Engineer: The target is UPF0235 protein AJ81_00340 from Thermotogaceae: MARVRIKVNPGARHESIEVMGDGTIKVGVTAPAVEGKANDAVCELLAKRLSLRKSDVKIVAGKTSKLKQMELPLSLEEIYRRLNRPPESRVVK

The starting minibinder is: SEEEDDFEMTIFIQFFKHQGKQDLRAFLRRVARRRGRRPSERYLRRAARAFVREFEKLVRYARRKGWNFKRLFREARRNKARLIRKAYRLVQ

The predicted pose of the binder on its target:
């Protein structure tokens, strides 16, 4: 289990994930800035990108804030490795 | 808070190690390619370990000086190229 820092951009034109220079994961979602909907979209997008089940992705702090902490069943190194790969790459483990 | 700053520092330190090792590998592959060669994984791992050790010296210095996250972030970025070049020199 590792904890990561997320910055959410709700209401974006398209979905996006970008690792910022400080290690924060910036996540753009098209869902509106209505709490719950944006959070759900962020969890779904990250689970898809990281090849995890949505149930494996949990917001543990900052649920009402654009700056959130999430717990993931991966090491920090593995998280950043997977985010650096092109979308839709498969990881068999 | 100090707990939030420690979390941000921890995240950044791990991220910088990850990204710096990737940048180092890219640099070493470019150098080798100009010589018509490919670096071995053993060589790349040795260089990566050297990079991490040199960065950890910066982290230890930062902790002794009481730097916050913003200061470490700025200084690590300013020193990345130097750390990469030093790792390269150390494994020649």
């Amino acid at each position: 289990m590792a904890r990561v820092r997320i910055k959410v951009n709700p209401g974006a034109r398209h979905e996006s994930i970008e690792v910022m220079g400080d290690g924060t994961i910036k996540v753009g979602v098209t869902a509106p800035a209505v709490e719950g909907k944006a959070n759900d979209a962020v969890c779904e997008l990250l689970a898809k990108r990281l090849s995890l089940r949505k149930s494996d992705v949990k917001i543990v702090a900052g649920k009402t804030s654009k700056l959130k902490q999430m717990e993931l069943p991966l090491s920090l190194e593995e998280i950043y490795r997977r985010l650096n790969r092109p979308p839709e790459s498969r990881v068999v483990k | 808070s100090e707990e939030e700053d420690d979390f941000e520092m921890t995240i950044f330190i791990q991220f910088f190690k990850h990204q710096g090792k990737q940048d180092l590998r890219a640099f070493l592959r470019r150098v080798a390619r100009r010589r018509g060669r490919r670096p071995s994984e053993r060589y790349l791992r040795r260089a990566a370990r050297a990079f991490v050790r040199e960065f950890e010296k910066l982290v230890r210095y930062a902790r002794r000086k009481g730097w916050n996250f913003k200061r470490l972030f700025r200084e690590a970025r300013r020193n990345k190229a130097r750390l990469i070049r030093k790792a390269y020199r150390l494994v020649q």

Analyst: All structures and outcomes here are computed predictions, with no binding measurements behind them.

Engineer: In the first round, binder residues Phe12 and Phe69 both rest against target Asp22. Would Phe12Asp+Phe69Gly be a step backward for this binder?

Analyst: Yes, predicted binding worsens, so the starting design remains the incumbent. The variant has no reliable placement on the target. Losing both rings and putting a negative charge beside Asp22 could each hurt, but their effects cannot be separated.

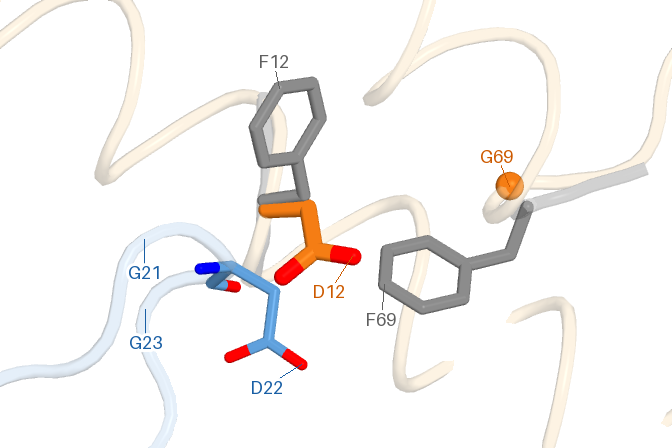
Phe12Asp+Phe69Gly on the earlier pose, with old side chains gray, new ones orange, and target Gly21, Asp22 and Gly23 blue. In every panel, a dashed line is a polar contact in that particular model; the text counts only contacts that most of the models share.

Engineer: Binder Gln22, in helix 1, only grazes target Asn84. True or false: with Gln22Val, the design is no longer predicted to bind as well as the incumbent.

Analyst: False; it is predicted to bind better and becomes the incumbent. Val22 makes no consistent contact with the target, so the contacts don't explain the gain.

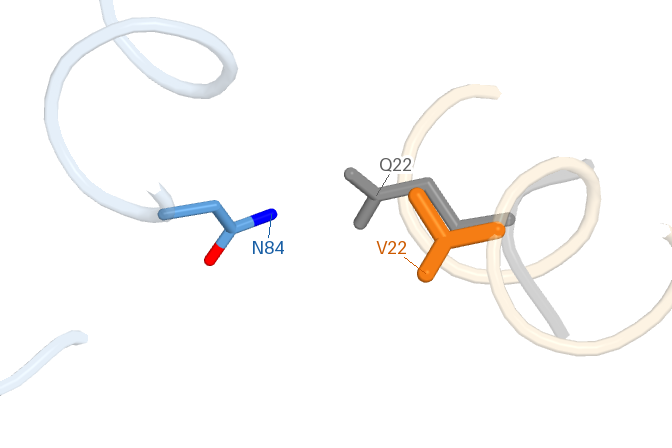
Gln22Val, shown with target Asn84.

Engineer: Binder Phe12 lies against target Asp22. Does Phe12His, on its own, leave binding intact?

Analyst: No, it severely impairs predicted binding, and no clear bound arrangement emerges. Histidine keeps a flat ring but is smaller and more polar, so it may cover this target loop less well.

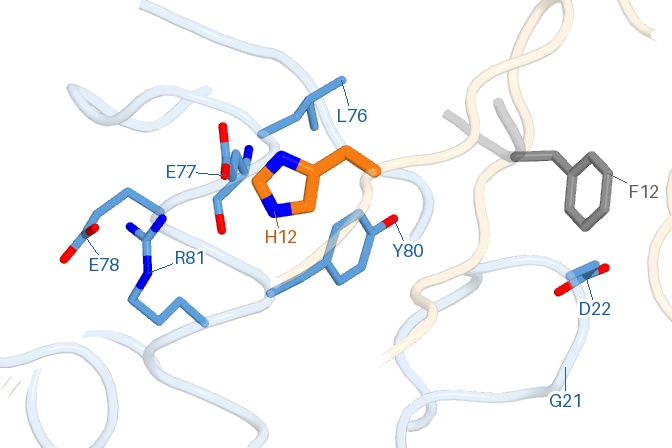
Phe12His on the earlier pose, with target residues including Gly21 and Asp22.

Engineer: Binder Glu4 brushes target Arg5, while binder Glu8 leans on that arginine and forms a salt bridge with it. Tell me whether Glu4Tyr+Glu8Tyr affects binding.

Analyst: It seems to: modelled binding weakens sharply, leaving the tyrosines' contacts uncertain. Two bulky rings may crowd the area around Arg5, though neither replacement can be blamed individually.

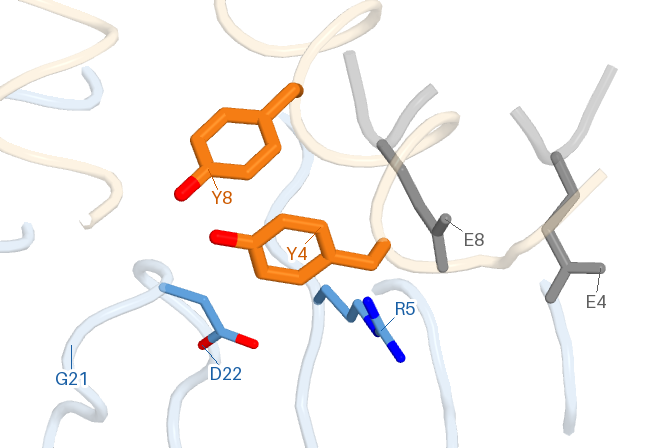
Glu4Tyr+Glu8Tyr, with target Arg5, Gly21 and Asp22.

Engineer: Binder His18 sits against target Tyr80 and Arg81 and hydrogen-bonds to target Asn84, while binder Glu4 just reaches target Arg5. Is the Glu4Tyr+His18Ser variant predicted to be the better binder here?

Analyst: No, predicted far worse, with no dependable docking position. Serine is probably too short to maintain the histidine's contacts. However, Glu4Tyr also features in the previous round's loss and may share responsibility.

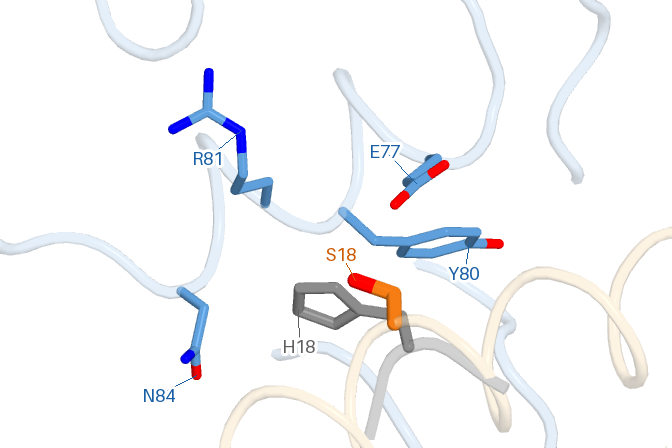
His18Ser, with target Glu77, Tyr80, Arg81 and Asn84.

Engineer: Back to binder Phe12, the ring against target Asp22. In a hypothetical where the incumbent acquires Phe12Ser, which direction would binding move?

Analyst: Steeply downward, the prediction says, and the complex is poorly defined. Serine can hydrogen-bond to aspartate in principle, but its small side chain probably cannot replace the ring's broad packing surface.

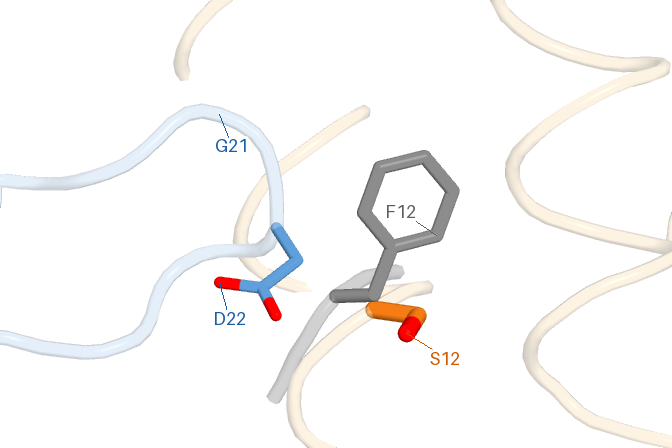
Phe12Ser, with target Gly21 and Asp22.

Engineer: Tryptophan offers a larger ring system where binder Phe12 meets target Asp22. Would Phe12Trp be a step backward?

Analyst: Yes, predicted binding worsens greatly, and the binder's position becomes uncertain. Tryptophan may be too bulky. With histidine and serine also faring badly, the site appears to need a close match to phenylalanine's size and nonpolar character.

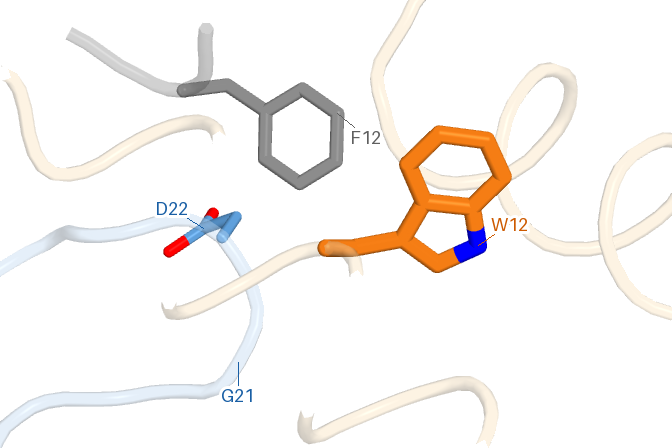
Phe12Trp on the earlier pose, with target Gly21 and Asp22.

Engineer: Binder Phe7 lies across target Arg3, Val4, Arg5 and Gln69; binder Phe15 contacts target Val19, Gly21, Gly23 and Tyr80. True or false: with Phe7Gln+Phe15Val, predicted binding falls short of the incumbent's.

Analyst: True, it is predicted to bind far less well, without a trustworthy placement. Removing rings from two patches probably sacrifices much buried surface, though this round cannot say which matters more.

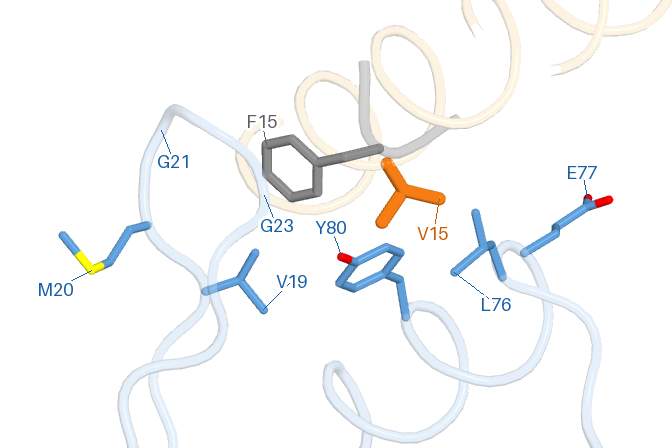
Phe15Val, with target residues including Val19, Gly21, Gly23 and Tyr80.

Engineer: Phe73, in binder helix 3, covers target Gly21 and Asp22. Does Phe73Asn leave binding intact?

Analyst: No, computed binding is badly impaired, and the new contacts cannot be read reliably. A small polar amide likely cannot cover the loop as the ring does, suggesting that helix 3 provides important support.

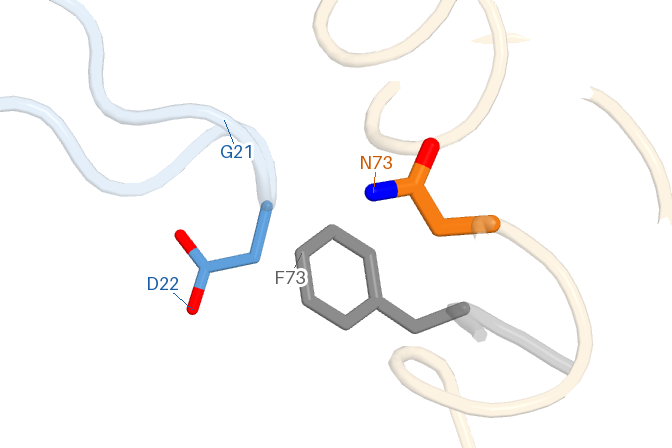
Phe73Asn on the earlier pose, with target Gly21 and Asp22.

Engineer: Binder Phe7 rests on the target's strands around Val4, and binder Phe73 on its loop at Gly21 and Asp22. Tell me whether Phe7Val+Phe73Glu affects binding.

Analyst: It seems to: predicted binding weakens greatly, with no convincing bound arrangement. Valine has less reach than phenylalanine, and glutamate may repel Asp22. Since replacing Phe73 alone can be so costly, this doesn't establish Phe7's own contribution.

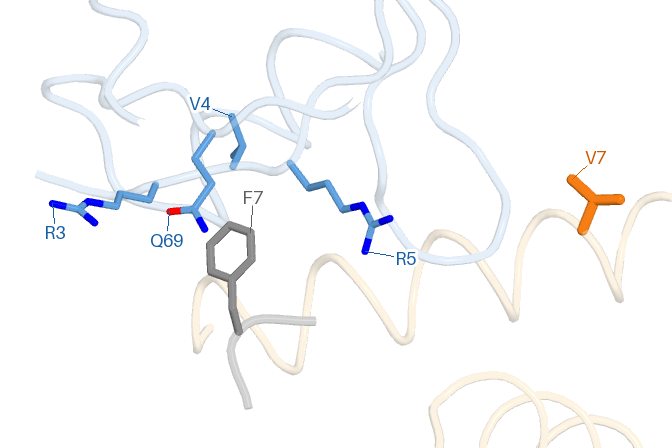
Phe7Val on the earlier pose, with target Arg3, Val4, Arg5 and Gln69.

Engineer: Binder Ile11 makes a nonpolar contact with target Leu76. Is the Ile11Glu variant predicted to be the better binder here?

Analyst: No, predicted much worse, and its placement is unresolved. A plausible reason is the cost of stripping water from a charged carboxylate to bury it beside leucine.

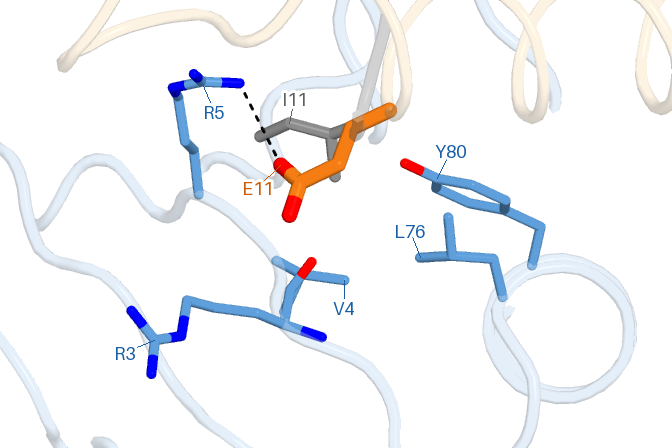
Ile11Glu, with target Arg3, Val4, Arg5, Leu76 and Tyr80.

Engineer: Binder Glu8 lies against target Arg5, joined to it by a salt bridge. If the incumbent acquires Glu8Arg, which direction would binding move?

Analyst: Strongly upward, by prediction. This is the new incumbent, carrying Gln22Val+Glu8Arg. Arg8 still touches Arg5, bringing like charges close, but now forms a salt bridge with target Asp22. That link to the loop already held by the binder's phenylalanines may outweigh the repulsion.

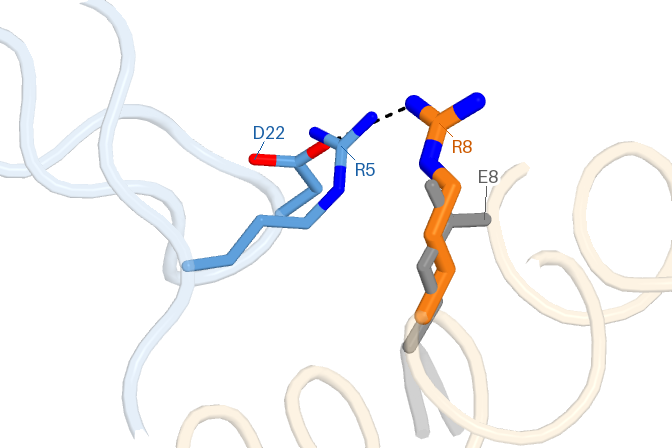
Glu8Arg, with target Arg5 and Asp22.

Engineer: In this incumbent, binder His18 contacts target Glu77, Tyr80 and Arg81, with a hydrogen bond to Glu77. Would His18Asn be a step backward?

Analyst: Yes, a long step backward in predicted binding, with no well-defined complex. Asparagine can also form hydrogen bonds, so the loss suggests that histidine's ring and reach matter against this target helix.

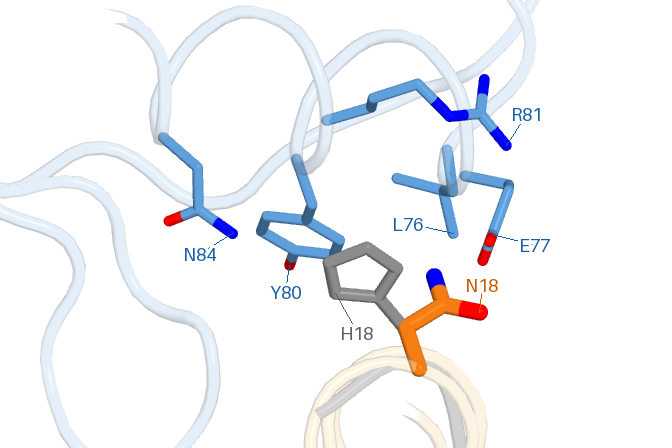
His18Asn on the earlier pose, with target residues including Glu77, Tyr80 and Arg81.

Engineer: Binder Phe15 nestles among target Val19, Gly21, Gly23 and Tyr80. True or false: with Phe15Arg, the design is no longer expected to bind as well as the incumbent.

Analyst: True, expected binding is far weaker, and the variant cannot be placed with confidence. This largely nonpolar site probably suits a rigid hydrophobic ring much better than a flexible, charged chain.

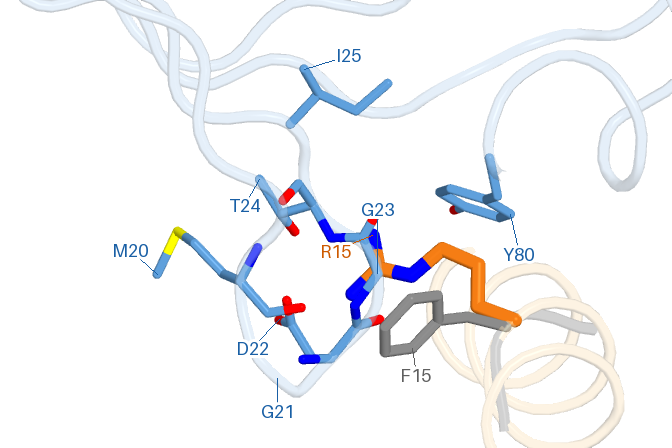
Phe15Arg on the earlier pose, with target Met20 through Ile25 and Tyr80.

Engineer: Serine would put an uncharged residue where binder Phe15 meets target Val19, Tyr80 and those loop glycines. Does Phe15Ser leave binding intact?

Analyst: No, modelled binding suffers heavily, again without a clear docking position. Charge is therefore unlikely to be the whole problem. Glycines leave backbone exposed for a ring to lie against, and serine probably leaves that space unfilled.

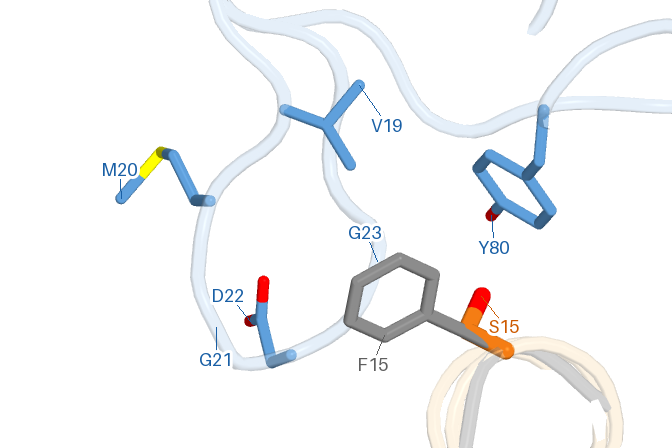
Phe15Ser on the earlier pose, with target Val19 through Gly23 and Tyr80.

Engineer: Binder Arg8 touches target Arg5 and pairs with target Asp22; binder Ile11 contacts target Gly23 and Leu76. Tell me whether Arg8Gln+Ile11Tyr affects binding.

Analyst: It seems to: predicted binding weakens, so the incumbent stays. Gln8 still touches Arg5 but lacks the salt bridge. Tyr11 contacts target Val4, Arg5, Gly23 and Leu76, and hydrogen-bonds to the target's Gly23 backbone and Tyr80.

The binder also shifts: its Phe15 trades target Gly21 for Asp22, its His18 loses target Arg81, and its Ile84 meets target Val92. The lost salt bridge or the shift may outweigh the new hydrogen bonds, but neither replacement is isolated.

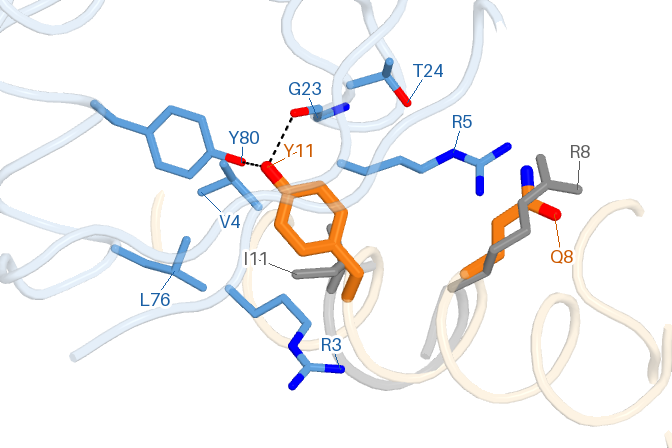
Arg8Gln+Ile11Tyr, with target residues including Val4, Arg5, Gly23, Leu76 and Tyr80.

Engineer: Binder Asp6 has no lasting target contact, while binder Ile11 rests on target Gly23 and Leu76. Is the Asp6Glu+Ile11Gln variant predicted to be the better binder here?

Analyst: Yes, predicted better, and both replacements join the incumbent. Gln11 touches target Val4, Arg5 and Leu76, and hydrogen-bonds to target Tyr80 and the backbone of target Arg5 and Gly23. Binder His18 exchanges target Arg81 for Asn84.

A neutral amide can both donate and accept hydrogen bonds, plausibly satisfying these partners without glutamate's charge or tyrosine's bulk. Glu6 makes no regular target contact, so Gln11 is the easier explanation, but the gain can only be assigned to the pair.

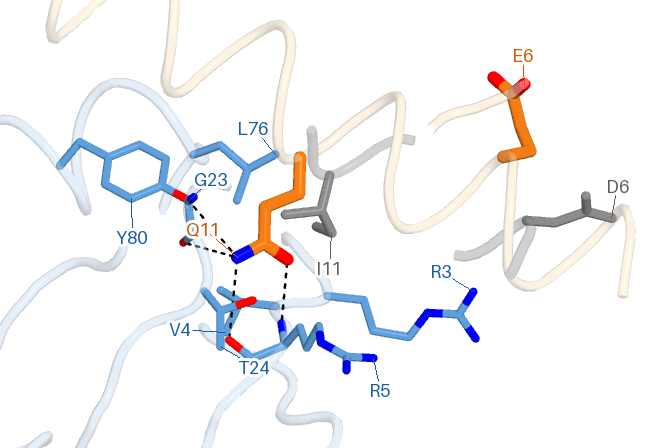
Asp6Glu+Ile11Gln, with target residues including Val4, Arg5, Gly23, Leu76 and Tyr80.

Engineer: Which design is best overall?

Analyst: The one carrying Asp6Glu+Glu8Arg+Ile11Gln+Gln22Val. It is predicted to bind far better than the start, with a confidently modelled interface. Its sequence is: SEEEDEFRMTQFIQFFKHQGKVDLRAFLRRVARRRGRRPSERYLRRAARAFVREFEKLVRYARRKGWNFKRLFREARRNKARLIRKAYRLVQ

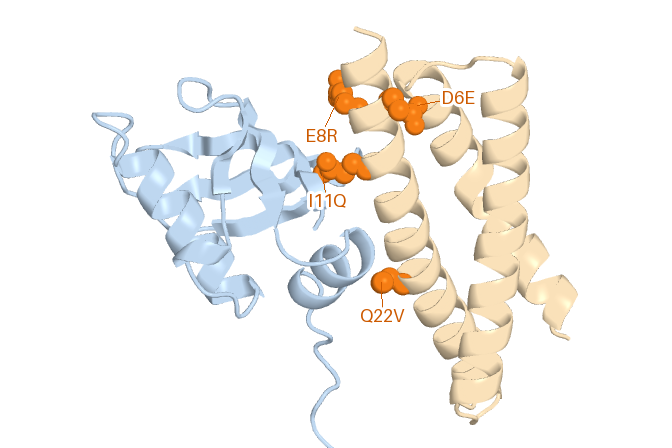
The final complex, with the target pale blue, the binder pale orange, and side chains that differ from the start as orange spheres.

Engineer: What does this target want from a binder?

Analyst: The predictions favor phenylalanines at binder positions 12, 15 and 73, gathered around the target loop from Gly21 to Gly23, and histidine at 18 against target Tyr80. Every single replacement at those sites brings a large predicted loss. Binder Phe7 on the target's strands and Phe69 on its loop also look worth keeping, although they change only in pairs.

Among polar contacts, the predictions favor arginine at binder position 8, reaching target Asp22, and probably glutamine at 11, hydrogen-bonding to the target's backbone and Tyr80. Valine is favored at binder position 22 for reasons the contacts don't reveal. The best design also has salt bridges from binder Glu4 to target Arg5 and from binder Lys21 to target Glu77, with binder Gln14 against target Leu76, though no round isolates their value.

The predictions argue against shrinking the binder's interface rings or exchanging them for polar or charged groups. They also disfavor tryptophan at 12, glutamate at 11, tyrosines at 4 and 8 together, and glutamine at 8 combined with tyrosine at 11.